Designing a helical minibinder for Pin1

How can a small helical protein hold on to a surface that is partly oily and partly charged? On the peptidyl-prolyl isomerase Pin1, nonpolar side chains and exposed backbone lie among lysines and arginines, so a binder must satisfy polar groups as it displaces water. The structures and binding effects described here are all computed, and none is measured.

The target: MSSEKVRASHILIKHQGSRRKSSWKDPDGSLISATTRDDAVSQLQSLRQELLSDPASFSDLASRHSHCSSAKRGGDLGPFGRGQMQKPFEEATFALKVGEISDIVDTDSGVHIIKRTG

The starting binder: SEYDEEEERMKKEQDEVWKAFEALVKLYKENADKMSKKLRKQLEALFEEQRDQLFDPDDVGQLKKLKKVAKRFLKKLKKILKSQ

Modelled complex:
């Protein structure tokens, strides 16, 4: 009920509209600042197609492509409850069944694909 | 290695910030109607910053600062609620 938690992994692609335009992959943010939101969405759509044909590759794709520091853990964010994540991220994750991968989710951090793992 | 040690410190700090904010978010949800508009806005801004840091923390120093701020607000809020 109020203590309900989920677990998720994600792939985050930042773009010129992201709240923070730097990342472990792009420390000075020059690539992110040159990336439009539509470019970031297009990149994620390509990754999502890859994931549909090989769902086991989520961890590998996250490690290689995600701008989030969780990339070093295959995209794993660990468990979380309501009120802890940005609302679009939270709502998308709680709507997933365990094992499901979301559509593209837009937050102030950038655009995401989310896999619910617990 | 040096990199593994830094990442372990980062994860440890991230977990501690998470716990501090979890407590603060819970207290906020339970008592928002007892808070001033100014305090609610300060807490909402803090929560937004914390959520962004959970996706991509800057460094251990930034996480330590967020933890200190969360703990300070938690103390302040408990005092306010106790005096009401």
């Amino acid at each position: 009920m109020s203590s309900e938690k989920v677990r998720a992994s994600h792939i985050l692609i930042k773009h010129q509209g992201s709240r923070r335009k730097s990342s472990w992959k792009d420390p000075d943010g020059s690539l992110i600042s040159a990336t439009t939101r539509d470019d970031a969405v297009s990149q994620l759509q390509s990754l999502r197609q890859e994931l549909l044909s090989d769902p086991a590759s989520f961890s590998d794709l996250a490690s290689r492509h995600s701008h989030c520091s969780s990339a070093k853990r295959g995209g794993d964010l660990g468990p979380f409850g309501r009120g802890q994540m940005q609302k679009p991220f939270e709502e998308a994750t709680f709507a997933l069944k365990v094992g499901e991968i979301s559509d593209i989710v837009d937050t102030d951090s950038g655009v995401h694909i989310i896999k619910r793992t617990g | 290695s040096e990199y593994d040690e830094e990442e372990e410190r980062m994860k440890k700090e991230q977990d501690e910030v998470w716990k501090a904010f979890e407590a603060l978010v819970k207290l906020y949800k339970e008592n928002a109607d007892k808070m001033s508009k100014k305090l609610r806005k300060q807490l909402e801004a803090l929560f937004e910053e914390q959520r962004d840091q959970l996706f991509d923390p800057d460094d251990v120093g930034q996480l330590k600062k967020l933890k200190k701020v969360a703990k300070r607000f938690l103390k302040k809020l408990k005092k306010i609620l106790k005096s009401q």

The binder's first helix runs past target Lys72, Arg73 and Gln84, its second covers target Met85 and Phe89, and the following loop meets target Lys14 and Arg20. Mutations always refer to the binder. Each mutant is built on and compared with the incumbent, the best design so far.

1. E48H/D52N/D56N/P57M is predicted to impair binding, and the complex cannot be placed with confidence. Three acids disappear, including binder Asp56, which pairs with target Lys14. Losing negative charge beside a basic patch is a plausible cause, though four simultaneous mutations leave the blame unassigned.

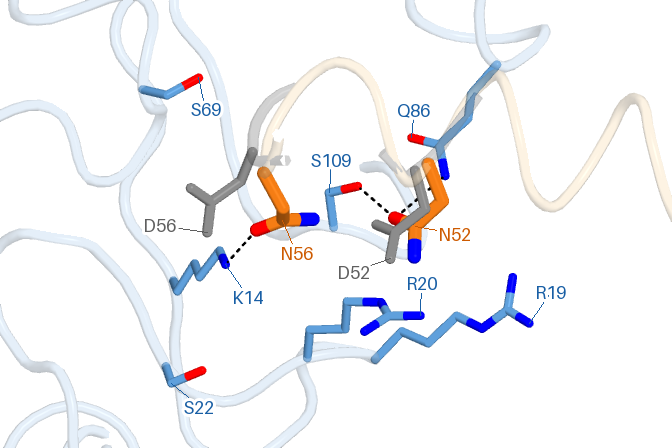
D56N and D52N near target Lys14, Arg19 and Arg20, with old side chains gray, new ones orange and target residues blue. Each close-up shows one of several predicted models, with close polar atoms joined by dashes; some don't hold up in repeat predictions, and the text doesn't count them.

2. F55I comes out far ahead in the prediction and becomes the incumbent. On the second helix, isoleucine keeps phenylalanine's contacts with target Met85, Gln86, Phe89 and His112, giving up His10. Binder Asp56 now reaches target Leu12, and binder Glu49 pairs with target Arg19. The smaller, branched side chain may let its neighbors settle closer.

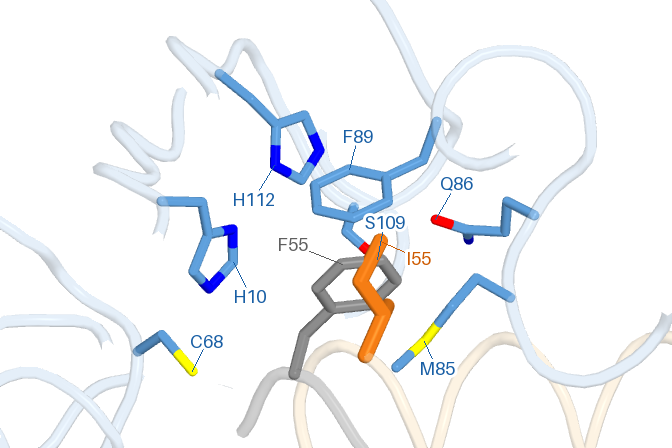
F55I among target His10, Met85, Phe89 and His112.

3. Q50E/L54M/D56G is predicted to impair binding severely, with no reliable docking. In the incumbent, binder Gln50 hydrogen-bonds to the backbone of target Gly83 and Gln84, Leu54 rests against that Gln84, and Asp56 pairs with target Lys14 and Arg20. Glutamate lacks glutamine's side-chain donor and glycine has no charge, so either could be costly.

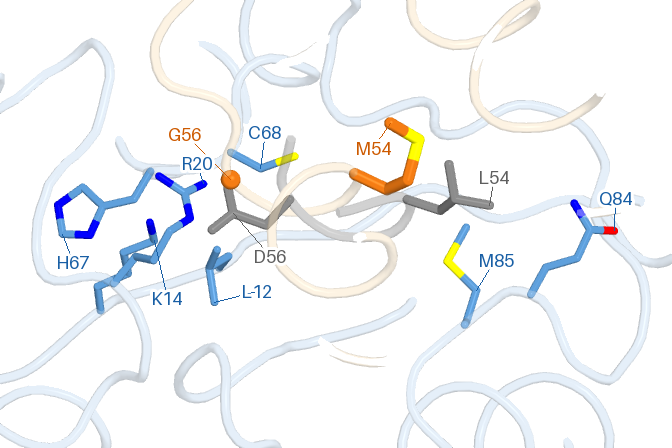
D56G and L54M with target Lys14, Arg20 and Gln84.

4. D56T falls far behind in the prediction, again without a trustworthy structure. Here the loop position is tested alone. Threonine can hydrogen-bond but cannot replace aspartate's salt bridges to target Lys14 and Arg20, which suggests that this basic patch needs a carboxylate.

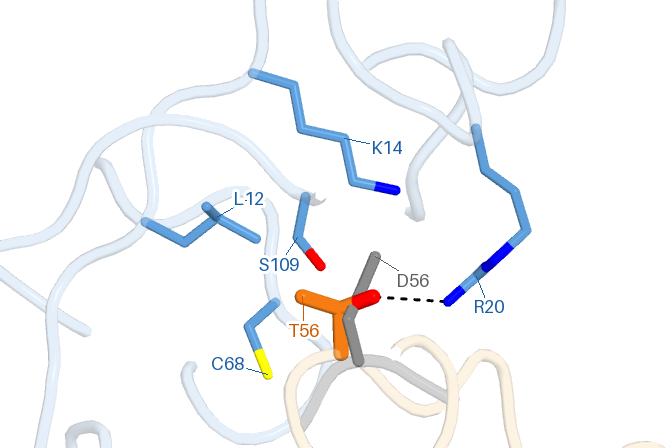
D56T beside target Leu12, Lys14 and Arg20.

5. W18T/R51N/L54M comes out behind in the prediction. Binder Trp18 lies against target Gly83 and Gln84, whereas threonine only grazes Gln84. Binder Asn51 keeps target Met85 but loses Gln86, and Met54 shifts from target Gln84 to Met85. The shorter side chains at 18 and 51 probably cover this loop too thinly.

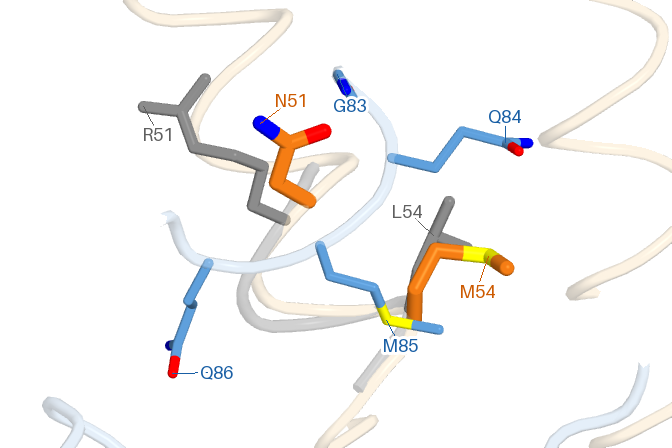
R51N and L54M along target Gln84, Met85 and Gln86.

6. D52W is predicted to improve binding and takes over as incumbent. On the second helix, aspartate forms salt bridges with target Arg19 and Arg20 and a hydrogen bond with Ser109. Tryptophan gives these up and lies against target Arg19 and Gln86. Spanning those two residues may be worth more than charge at this position.

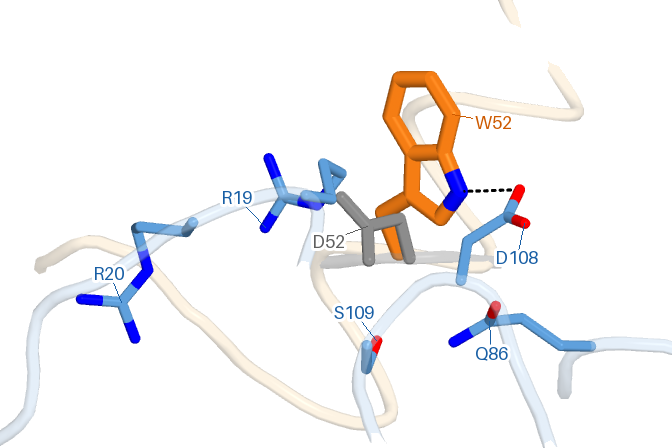
D52W with target Arg19, Arg20 and Gln86.

7. V25L/W52N/Q62E comes out ahead in the prediction, so all three mutations are carried forward. Binder Asn52 stays against target Arg19 and hydrogen-bonds to Gln86, suggesting that a small amide can span the same pair. Binder Leu25 just brushes target Gly83, and Glu62 makes no lasting contact. The credit cannot be divided.

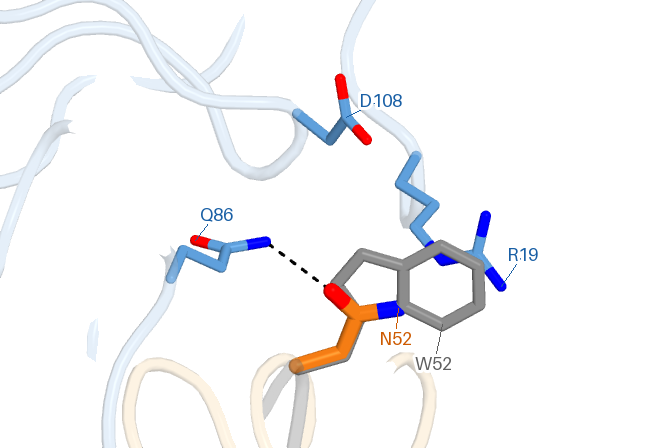
W52N near target Arg19 and Gln86.

8. E7D leaves predicted binding about level, and the incumbent stays. The shorter acid on the first helix retains the salt bridge to target Arg73, trading a hydrogen bond with Ser69 for contact with Lys72. Either acid seems to serve.

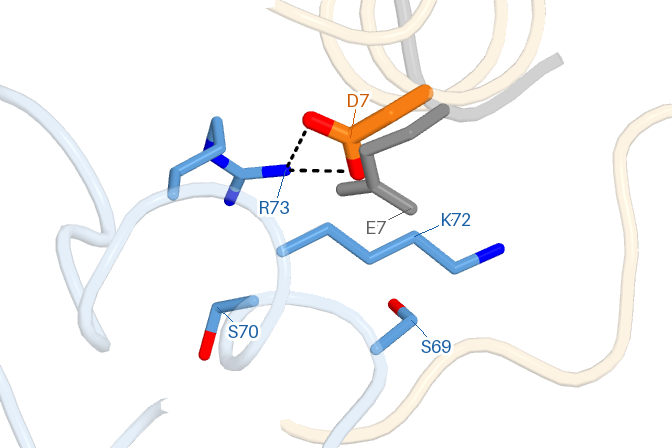
E7D beside target Ser69, Lys72 and Arg73.

9. For Y3W/K11L/R51E, the prediction is a steep loss of binding. Binder Trp3 keeps target Lys72 and adds Trp24, but Leu11 cannot make lysine's hydrogen bond to the backbone of target Leu77. Binder Glu51 still lies on target Met85 and Gln86, with its charge reversed. The lost bond or the reversal could be responsible.

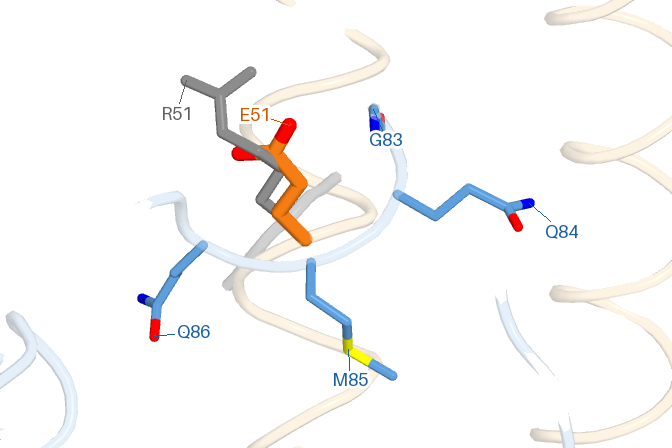
R51E against target Gln84, Met85 and Gln86.

10. L25V/M35L/N52D/I55F lands far behind in the prediction, with no dependable binding arrangement. Three mutations restore starting residues, undoing the isoleucine in the target's Met85 and Phe89 pocket and the amide bonded to its Gln86. Binder Met35 has no steady contact to lose. The earlier single mutants make positions 55 and 52 the likely culprits.

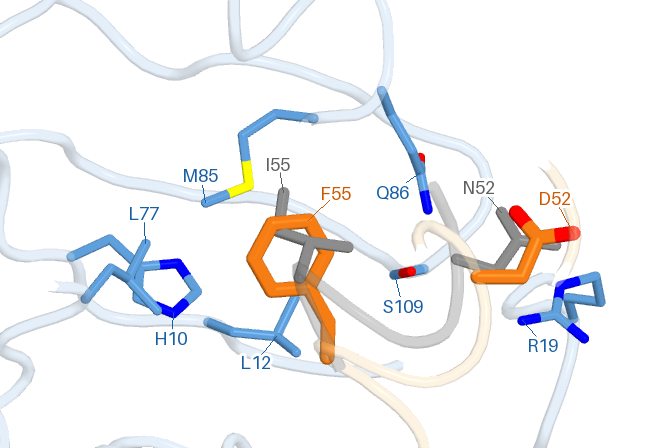
I55F and N52D with target Arg19, Met85 and Gln86.

11. E7Y/R9A/K11L/D56E is predicted to impair binding heavily. Binder Glu56 pairs with target Lys14, Arg19 and Arg20, while position 9 stays out of contact. On the first helix, however, Tyr7 trades the salt bridge to target Arg73 for a hydrogen bond to Asp76, and Leu11 loses target Arg73 and Leu77. These losses may outweigh the loop's new contacts.

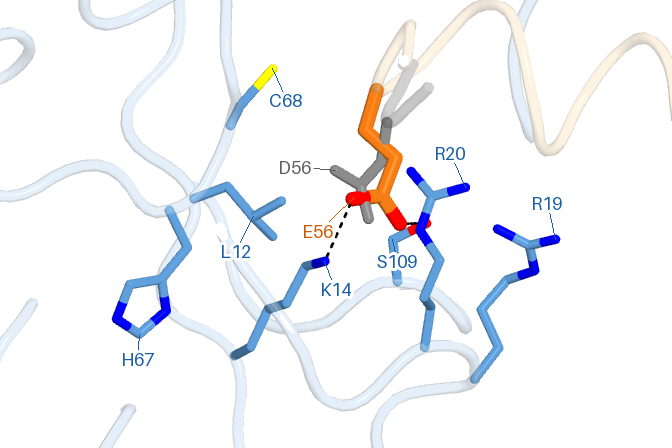
D56E among target Lys14, Arg19 and Arg20.

12. Y3W/L54A/I55L trails the incumbent in the prediction. Binder Trp3 touches target Lys72 as tyrosine does, and Ala54 still meets target Met85. Binder Leu55 loses target His112, hinting that this pocket reads shape as well as oiliness, although the mutation is not isolated.

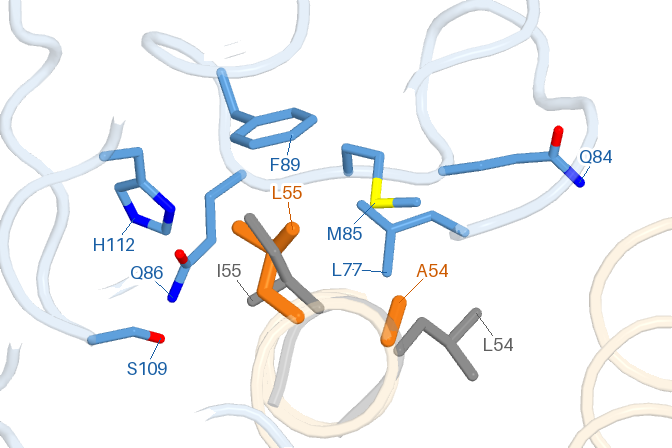
I55L and L54A near target Met85, Phe89 and His112.

13. W18R makes little difference to predicted binding and is not kept. Tryptophan covers target Gly83 and Gln84; arginine instead lies along Pro79 and Phe80 and hydrogen-bonds to the Pro79 backbone. Binder Glu22 gains a salt bridge to target Lys5, while binder Gln50 loses its bonds to the target backbone. The exchange appears to balance.

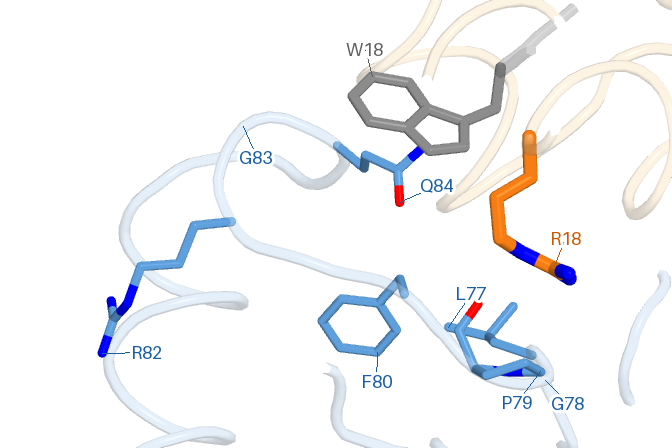
W18R with target Pro79, Phe80, Gly83 and Gln84.

14. E7K/K11R/L25Q/N52Q comes out far behind in the prediction. Binder Lys7 forfeits the salt bridge to target Arg73, and binder Arg11, though paired with target Asp76, sits close to target Arg7 and Arg73. Binder Gln25 gains a hydrogen bond to target Gly83, while Gln52 loses the one to target Gln86. Crowded positive charge is a reasonable suspect.

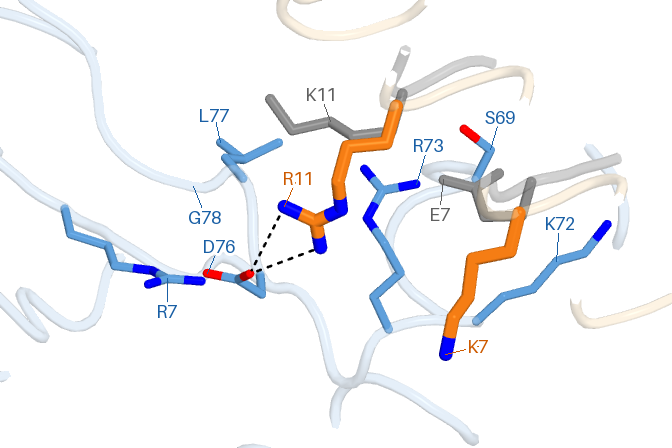
E7K and K11R near target Arg7, Arg73 and Asp76.

15. With D56E, predicted binding is essentially unchanged, so aspartate remains. Glutamate keeps target Lys14 and adds salt bridges to Arg19 and Arg20, while binder Ile55 slips off target His112. Either acid evidently suits the loop, which points to the other mutations as the trouble in mutant 11.

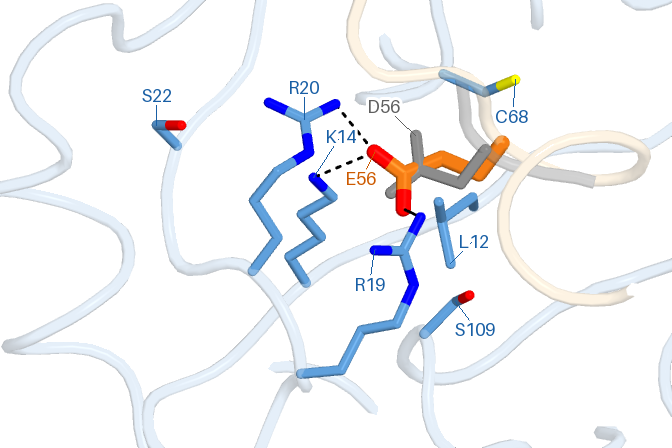
D56E with target Leu12, Lys14, Arg19 and Arg20.

16. R9E/K11R/W18R/L39F is predicted to improve binding and becomes the incumbent. Binder Arg18 again engages target Pro79 and Phe80, despite the like charge of nearby Lys5, which pairs with binder Glu22. Binder Arg11 rests on target Arg73 but loses the bond to Leu77, and Glu9 and Phe39 make no steady target contact. Since W18R alone is neutral, the other mutations presumably contribute, but the contacts do not show how.

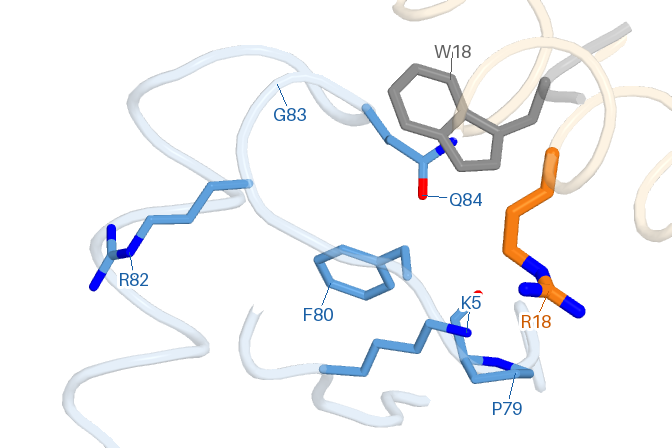
W18R beside target Lys5, Pro79 and Phe80.

17. E7D/Q14A/A23E finishes about even in the prediction and is not adopted. Binder Asp7 preserves the salt bridge to target Arg73, Ala14 drops a hydrogen bond to that arginine, and Glu23 stays clear of the target. The hydrogen bond looks dispensable in this combination.

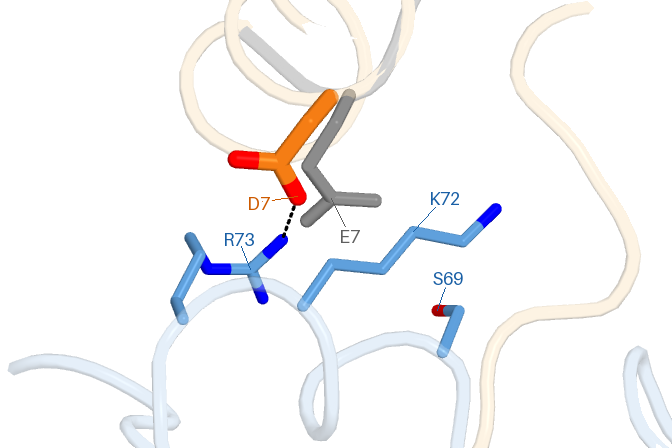
E7D with target Lys72 and Arg73.

The best design is mutant 16, which carries R9E/K11R/W18R/V25L/L39F/D52N/F55I/Q62E relative to the start. It comes out far ahead of the starting binder in the prediction, with a confidently modelled interface.

Its sequence: SEYDEEEEEMRKEQDEVRKAFEALLKLYKENADKMSKKFRKQLEALFEEQRNQLIDPDDVGELKKLKKVAKRFLKKLKKILKSQ

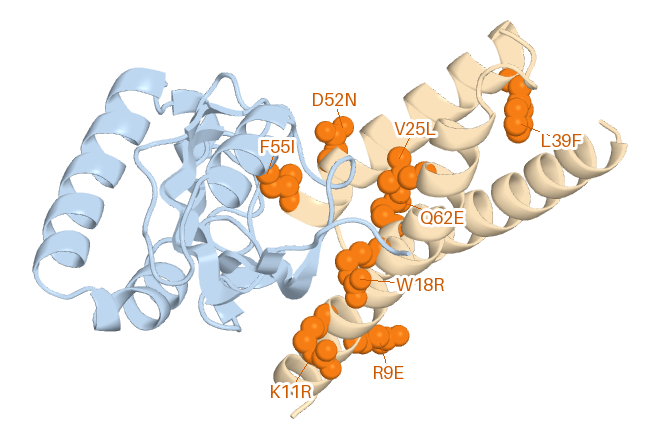
The final complex, with the target pale blue, the binder pale orange and side chains that differ from the start as orange spheres.

So what does Pin1 want? The predictions favor isoleucine at binder position 55, against target Met85, Phe89 and His112, and either acid at 56, facing target Lys14 and Arg20. At 52 they favor a neutral side chain, asparagine or tryptophan, spanning target Arg19 and Gln86. With less certainty, they favor keeping binder Gln50, Arg51 and Leu54 along the target's Gly83 to Gln86 loop. On the first helix, they favor an acid at 7 for target Arg73, lysine or arginine at 11, and a large side chain, tryptophan or arginine, at 18.

The clearest things to avoid are phenylalanine at 55 and an uncharged residue at 56. Removing the acid at 7, placing leucine at 11, and shortening or reversing the charge of binder Arg51 also accompany predicted losses, though only alongside other mutations.